Nanobody design against a PTS HPr protein from Gemmiger

Target (PTS HPr component phosphorylation site): MVAHLLTASRAPGSTLDTGAEDAADCVRLFWRSFIMVKQVKVSNFTEVKGIVSAAAKCYNDVGVHDMKGSIADAKSILGMMSLDYSHPVKIVCEDERDLNSVVNAIKQ

Starting nanobody, numbered sequentially: QVQLVESGGGLVQAGGSLRLSCAASGSNLFILGMGWYRQAPGKQRELVAAILRSGRIEYADSVKGRFTLSRDNAKNTVYLQMNSLKPEDTAVYYCNVYRWRNYWGQGTQVTVSS

Predicted complex (target, then binder):
């Protein structure tokens, strides 16, 4: 269940491209109820390959977005190679178990 | 960058139906979720219905059984079929797309007369 309609905050007006800090709290809290996020530092190509391999085994789609706002399908090596890894990236998934399996692929 | 095109609002009598549509376009369309929120005058914006990338759909309790959200993945388009409309459904309805941040449509007025 969505937690009680999240009616506490006003959403931004039409057509706005709102950053996470500017979004209304109820909208942000709604999406965070269903989409899990983990920030990770990816240091080398081996770790990129590990993410792609782990994501390919997941039932749910996994996304990765960089600090500049680019997002890739974690199952696509070409998409993943287009991201900026100079800063930590965010791995996103609707399922915590799938998210953790991808995050754990880049840990020893 | 995501561009949203909304359509389908209008004036309808109580008990009537409307269908809203929202198409997303842009250079990178790995979309995590799409849906509809609404805002009546003097009230806070509230969820109506949302569909996640997996196909999981969530509805506000106030619209369950009356509203149906569907998606055409090939077109990155969601449709909100609104049946058995009530005056309390009167609001501006906003398309919402969630990617790495929220994107919003311009809003479309739905007015339900008694």
């Amino acid at each position: 269940m969505v937690a009680h309609l999240l009616t506490a905050s006003r959403a931004p007006g039409s057509t706005l491209d709102t950053g996470a800090e500017d979004a209304a709290d109820c909208v942000r809290l709604f999406w965070r109820s269903f989409i899990m996020v983990k920030q990770v530092k990816v240091s080398n190509f081996t770790e990129v390959k590990g993410i792609v391999s782990a994501a390919a085994k997941c039932y749910n789609d996994v996304g990765v977005h960089d600090m500049k706002g680019s997002i890739a399908d974690a199952k696509s090596i070409l998409g993943m190679m287009s991201l900026d890894y100079s800063h930590p990236v965010k791995i996103v998934c609707e399922d915590e178990r799938d998210l953790n399996s991808v995050v754990n692929a880049i840990k020893q | 960058q995501v561009q949203l095109v909304e359509s389908g609002g209008g004036l309808v009598q109580a008990g009537g139906s409307l269908r809203l549509s929202c198409a997303a376009s842009g250079s990178n369309l790995f979309i995590l979720g799409m849906g509809w929120y609404r805002q009546a005058p003097g009230k806070q914006r509230e969820l109506v219905a949302a569909i996640l990338r997996s196909g999981r759909i969530e509805y506000a309790d106030s619209v369950k059984g009356r509203f149906t959200l569907s998606r055409d993945n090939a077109k990155n388009t969601v449709y909100l079929q609104m049946n058995s409309l009530k005056p309390e459904d009167t609001a501006v309805y906003y398309c919402n797309v969630y990617r790495w941040r929220n994107y919003w449509g311009q809003g479309t007025q739905v007015t339900v007369s008694s």

All structures and changes in binding described here come from computation, not measurement.

Round 1 made the changes F30V and Y98F, and predicted affinity decreased sharply. The binder's Phe30, in CDR1, had lain against target Val62, Gly63, Ile71 and Asp73, and its Tyr98, in CDR3, against target Trp31 and Ile35. The variant could not be placed reliably. Valine may be too small to replace the ring, but neither change was tested alone.

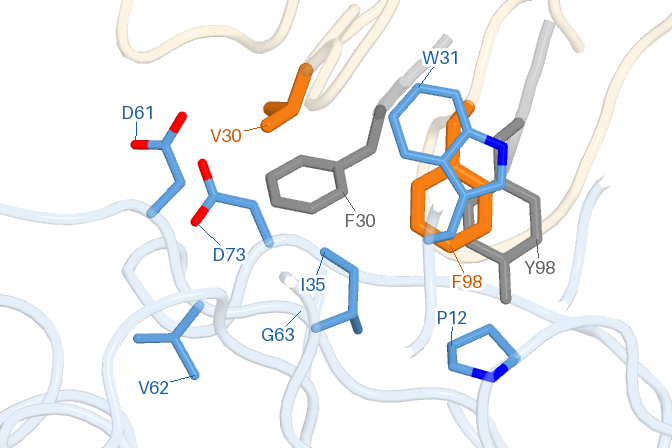
F30V and Y98F near target Trp31, Ile35 and Val62, with old side chains gray, new ones orange and target residues blue. Each close-up shows one of several predicted models, with close polar atoms joined by dashes; some don't hold up in repeat predictions, and the text doesn't count them.

Round 2 combined L52D and E58G in CDR2, with a strongly negative predicted effect. Leu52 had touched target Trp31, Phe34, Ile35 and Glu94, and Glu58 had rested on target Phe30 and Phe34. No dependable complex emerged. Aspartate probably suits this largely oily patch poorly, and glycine offers no side chain to cover it.

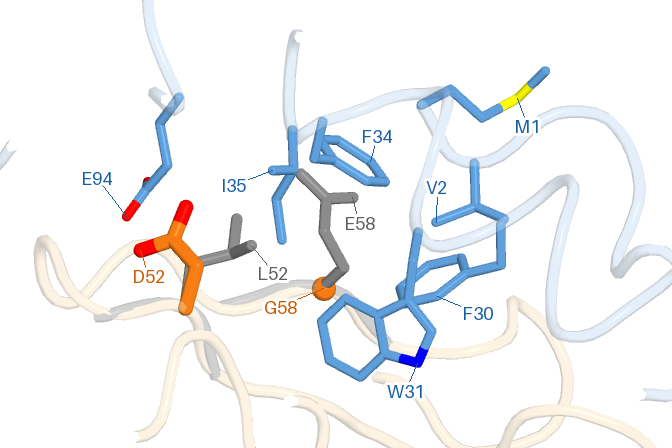
L52D and E58G, laid onto the earlier pose, near target Phe30, Trp31 and Phe34.

In round 3, N28S and L32W in CDR1 gave what was expected to be a stronger binder. Ser28 lost asparagine's hydrogen bond to the backbone of target Ile71. Leu32 had touched target Ile35 and Val92; in a shifted pose, Trp32 kept these, added Val62, Gly63, Cys93 and Glu94, and hydrogen-bonded to His65. The broad indole ring, with its NH donor, plausibly outweighed the lost bond. Both changes were carried forward.

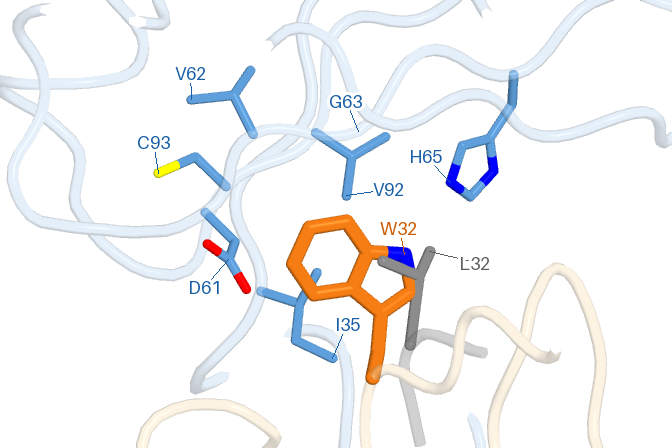
L32W beside target Ile35, Val62, His65 and Val92.

Round 4 paired I51F in CDR2 with R101K in CDR3, and the calculation heavily disfavored it. Ile51 had only grazed target Trp31, and Arg101 had no persistent partner. These contacts do not explain why the binding mode became uncertain.

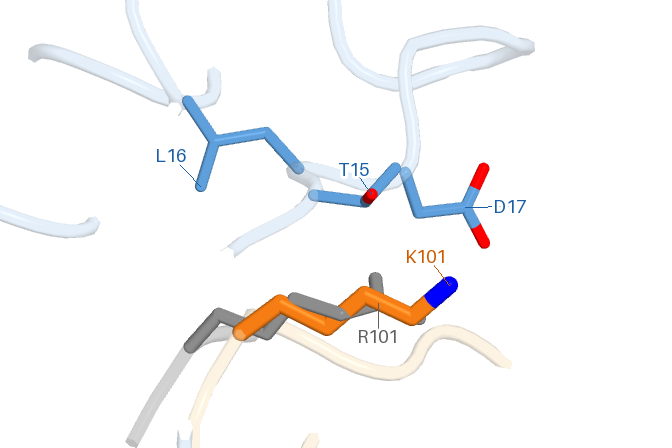
R101K, laid onto the earlier pose, near target Thr15, Leu16 and Asp17.

G33R and N96Y, in round 5, were predicted to be very harmful. The binder's Gly33 had sat at the edge of target Trp31, and its Asn96 had hydrogen-bonded to that residue. The variant found no convincing placement, perhaps because the bulky replacements crowded the tryptophan.

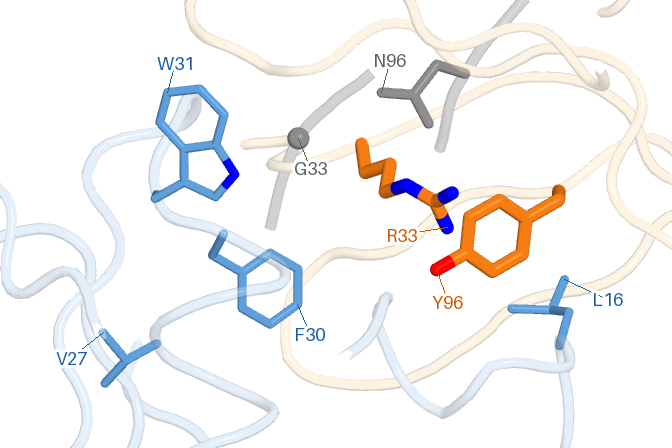
G33R and N96Y around target Val27, Phe30 and Trp31.

Round 6 introduced A50S, Y98H and R99S, and a much weaker binder was expected. The binder's Ala50 had contacted target Phe30, its Tyr98 target Trp31 and Ile35, and its Arg99 target Ile71. All these partners are hydrophobic, so smaller or more polar replacements may have covered them poorly, though no trustworthy structure was obtained.

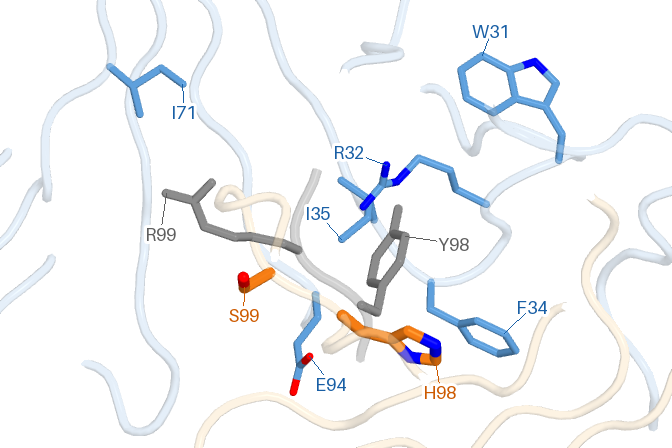
Y98H and R99S with target Trp31, Ile35 and Ile71.

With G33L, L52F and N102G in round 7, predicted affinity fell steeply. Leu33 gained contact with target Trp31 and Ile35, while Phe52 gave up Trp31 and picked up target Phe30 and Ile35. Gly102 lost asparagine's hydrogen bond to Trp31, the pose moved, and the binder's Trp32 left Ile35. The added bulk may have displaced contacts that fitted better.

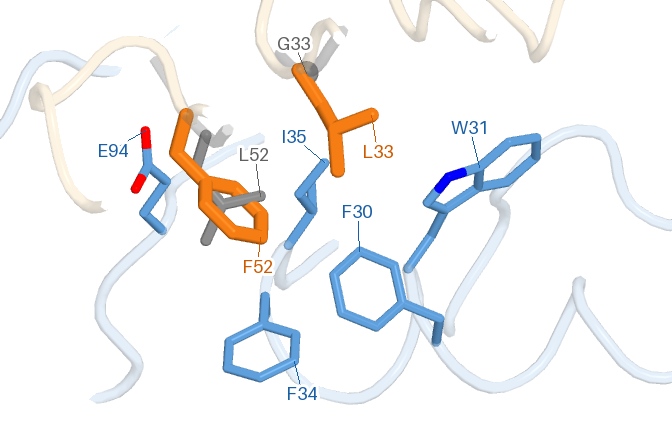
L52F and G33L among target Phe30, Trp31, Phe34 and Ile35.

Round 8 tried L52I and R53Y in CDR2, and the predicted effect was strongly negative. Arg53 had formed a salt bridge with target Asp61 and a backbone hydrogen bond to Glu94. Tyrosine cannot supply that charge, and isoleucine branches differently from the leucine that lay on target Trp31 and Phe34. Either could account for the unresolved pose.

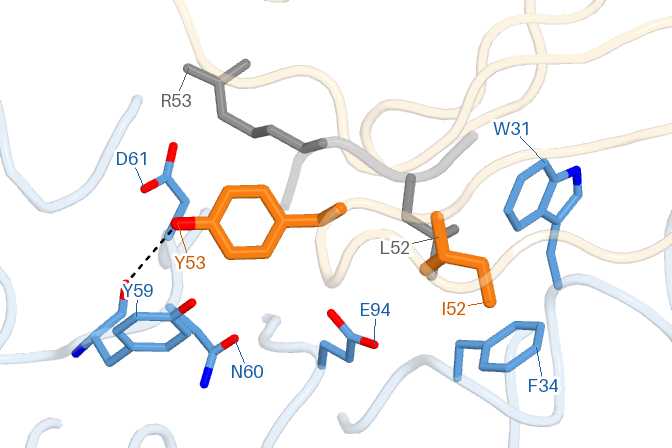
R53Y and L52I near target Trp31, Phe34, Asp61 and Glu94.

A50K and Y98H, in round 9, were strongly disfavored by the calculation. The complex was too uncertain to interpret, but lysine put a long, charged chain where alanine had met target Phe30. Histidine again offered a more polar ring to target Trp31 and Ile35.

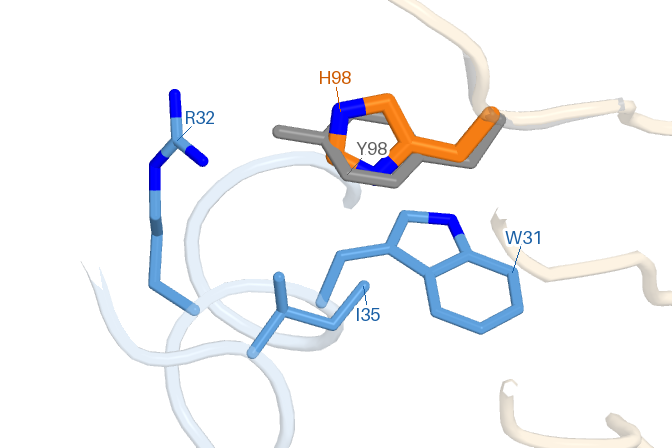
Y98H, laid onto the earlier pose, beside target Trp31, Arg32 and Ile35.

Round 10 made Y98F and R99Q in CDR3, and predicted affinity increased. Phe98 kept tyrosine's contacts with target Trp31 and Ile35 and added Leu16, while Gln99 lay against target Ile71 as arginine had. Dropping the hydroxyl may suit these oily surroundings, although the credit belongs to the pair. In hindsight, F30V became the likelier cause of the loss in round 1. Both changes joined the best design so far.

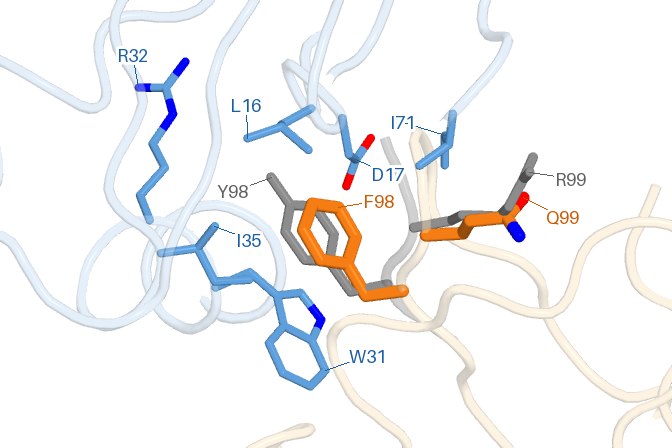
Y98F and R99Q with target Leu16, Trp31, Ile35 and Ile71.

Round 11 brought F30S, W32D and L52N, which were predicted to be highly harmful. The binder adopted a different pose. Its Ser30 only skimmed target His65 and Lys90, Asp32 traded tryptophan's broad contacts for target Val37 and a salt bridge with Lys90, and Asn52 left target Trp31 while hydrogen-bonding to the backbone of Phe34. The new polar bonds apparently could not repay the lost hydrophobic packing.

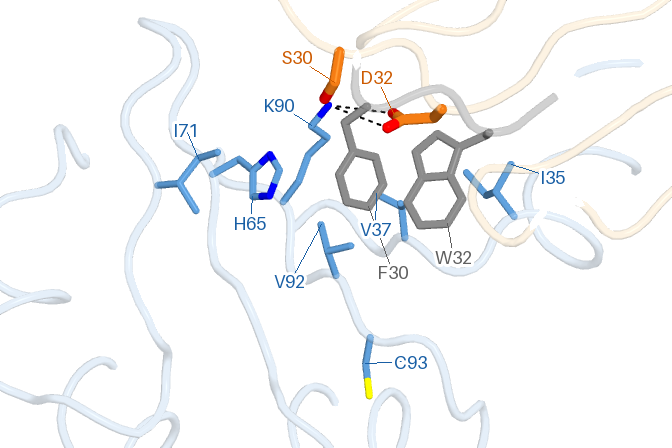
W32D and F30S near target Ile35, Val37, His65 and Lys90.

For M34E and N102D, in round 12, the predicted effect was large and negative. The binder's Glu34 lost methionine's faint contact with target Trp31, while Asp102 kept the hydrogen bond to it. The pose shifted and gained some packing, but the binder's Arg53 and Asn96 lost hydrogen bonds to target Glu94 and Trp31, respectively, and its Glu58 left target Phe34. These indirect losses may explain the result.

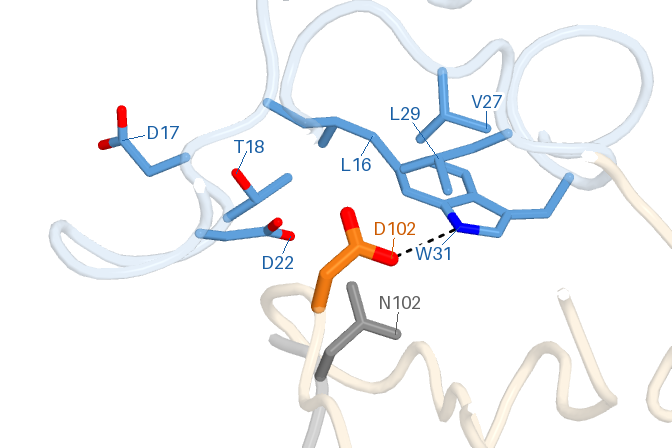
N102D near target Asp17, Asp22 and Trp31.

The round 13 variant, with S28W, G33A and R101K, was expected to be a weaker binder. Trp28 and Lys101 found no lasting partners, whereas Ala33 settled against target Trp31. As the pose adjusted, the binder's Leu29 reached target Ile71, but its Glu58 left target Phe34 and its Phe98 left Ile35. Even a methyl group at position 33 may disturb the fit, though it was not tested alone.

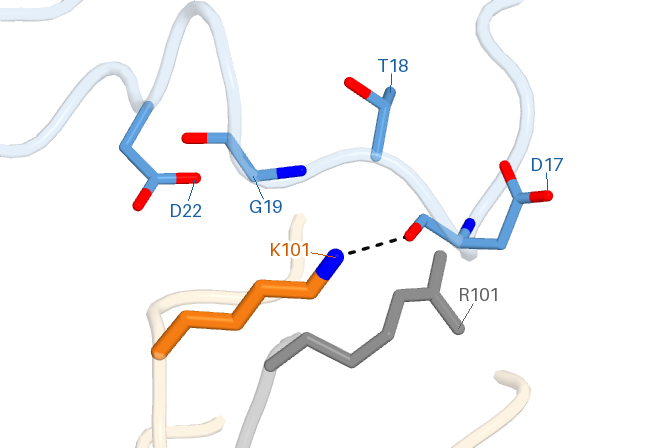
R101K near target Asp17, Thr18 and Asp22.

Round 14 combined S54T and N102F, and predicted affinity dropped greatly. Thr54 preserved serine's hydrogen bonds to target Glu94. In a shifted pose, Phe102 exchanged the hydrogen bond to target Trp31 for packing on Ala20, Ala23, Val27, Arg28 and Trp31. The lost bond may have mattered, but the contacts do not readily explain so large a decline.

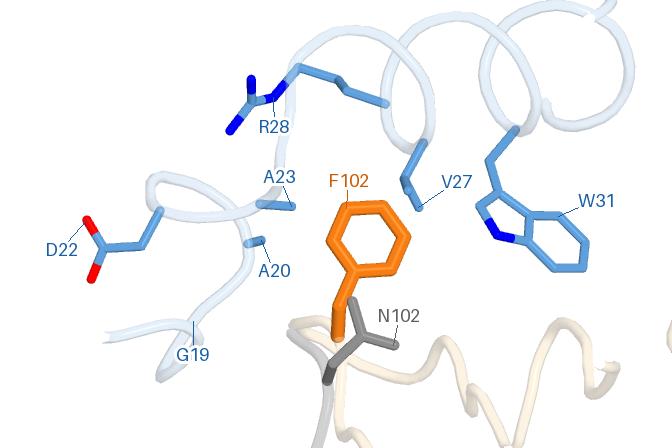
N102F among target Ala20, Ala23, Val27, Arg28 and Trp31.

In round 15, the calculation disfavored S28G with S54T. Thr54 again hydrogen-bonded to and pressed against target Glu94, and Gly28 lost serine's slight touch on target Ile71. The binder's Leu29 moved onto target Ile71, Ala72 and Asp73, while its Trp32 left Cys93. Glycine may have loosened CDR1, but threonine could also have contributed.

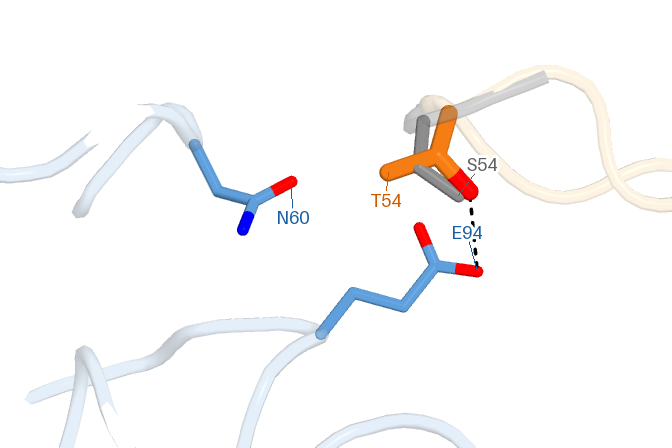
S54T beside target Asn60 and Glu94.

F30D and F98Y, in round 16, were predicted to be severely harmful, and no credible pose remained. Aspartate put a negative charge where the binder's Phe30 had met target Gly63, Ile71 and Asp73, inviting repulsion from the last. Tyr98 had been compatible with earlier modelled complexes, making F30D the stronger suspect.

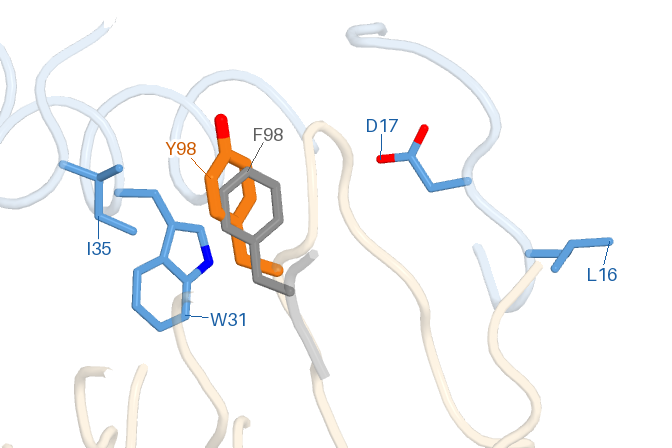
F98Y with target Leu16, Trp31 and Ile35.

Round 17 tested L52F and W100E, and the variant was expected to bind far more weakly. The binder's Leu52 had covered target Trp31 and Phe34, and its Trp100 had leaned on target Gly69. With the new placement uncertain, the cause was unclear, although phenylalanine at position 52 had also accompanied the loss in round 7.

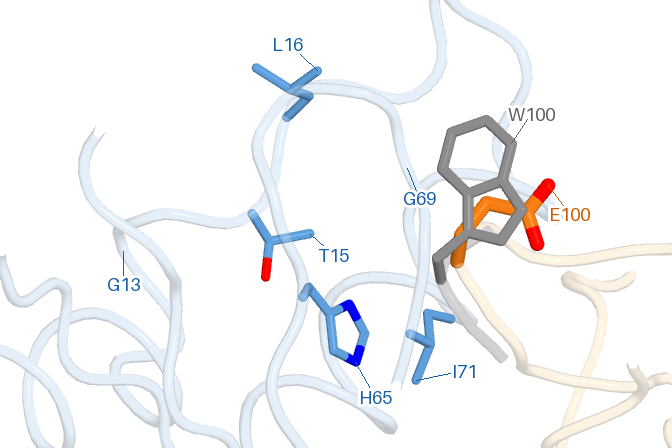
W100E near target His65, Gly69 and Ile71.

Round 18 made M34E, W100L and R101E, and the predicted effect was positive. Leu100 left tryptophan's place by target Gly69 and nestled against Val37, His65, Lys90 and Val92. The binder's Glu34 only brushed target Trp31, and its Glu101 had no stable partner. The shifted pose also brought the binder's Ala50 onto target Trp31 and its Leu52 onto Ile35 and Glu94. Leucine's fit is a plausible but unisolated cause, and M34E was evidently tolerable here despite round 12. All three changes were kept.

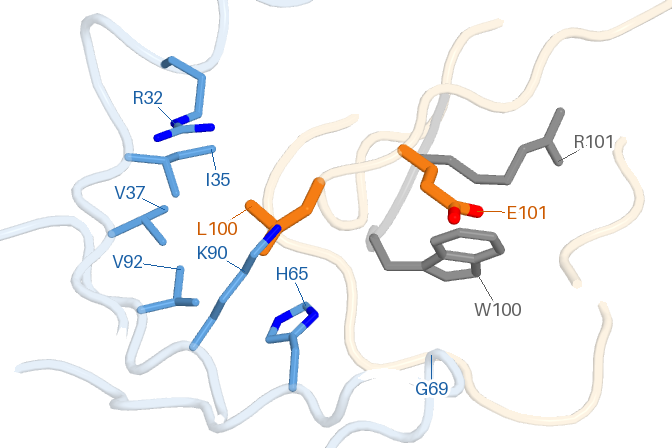
W100L and R101E near target Val37, His65, Lys90 and Val92.

Round 19 changed CDR2 with R53Q, S54I and R56K, and predicted affinity decreased drastically. Glutamine removed the charge that paired with target Asp61, isoleucine removed the hydroxyl available to target Glu94, and lysine replaced an arginine lying on target Phe34. The complex could not be modelled with confidence, possibly because these polar anchors were weakened together.

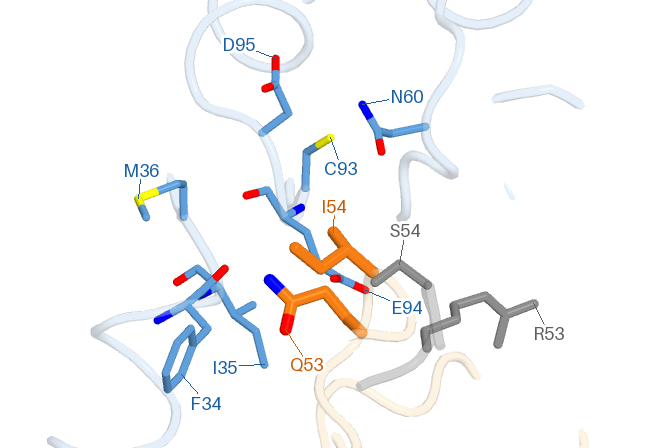
S54I and R53Q, laid onto the earlier pose, near target Phe34, Asn60 and Glu94.

The best design overall came from round 18 and carried N28S, L32W, M34E, Y98F, R99Q, W100L and R101E. Its interface was modelled confidently, and it was expected to be a much stronger binder than the starting nanobody.

Final sequence: QVQLVESGGGLVQAGGSLRLSCAASGSSLFIWGEGWYRQAPGKQRELVAAILRSGRIEYADSVKGRFTLSRDNAKNTVYLQMNSLKPEDTAVYYCNVFQLENYWGQGTQVTVSS

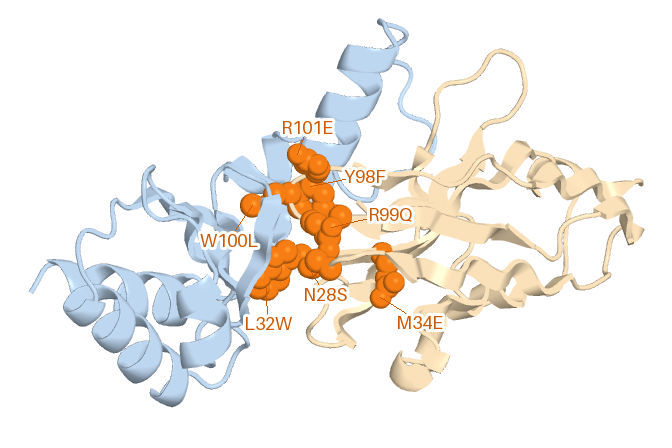
The final complex, with the target pale blue, the binder pale orange and side chains that differ from the start as orange spheres.

The predictions favor a binder that covers this target's hydrophobic surface with well-fitted side chains. On the target's strands, that means binder Phe30 against Gly63 and Ile71, Trp32 against Val62 and Val92 with a hydrogen bond to His65, and Leu100 against Val37 and Val92. Around target Phe30, Trp31, Phe34 and Ile35, it means binder Leu52 and Phe98, with small Gly33 and Ala50 leaving room. The binder's framework residues Tyr37 and Trp104 cover target Val27.

The favored polar contacts are a positive binder Arg53 for target Asp61, Ser54 for target Glu94, and Asn96 for target Trp31. Although changes were always tested in groups, the predictions argue against small or polar residues at binder positions 30, 32 and 52, added bulk at 33, replacing Asn102, and removing the polar anchors of CDR2. Extra contacts alone were not enough for a predicted gain, particularly when a shifted pose gave up existing ones.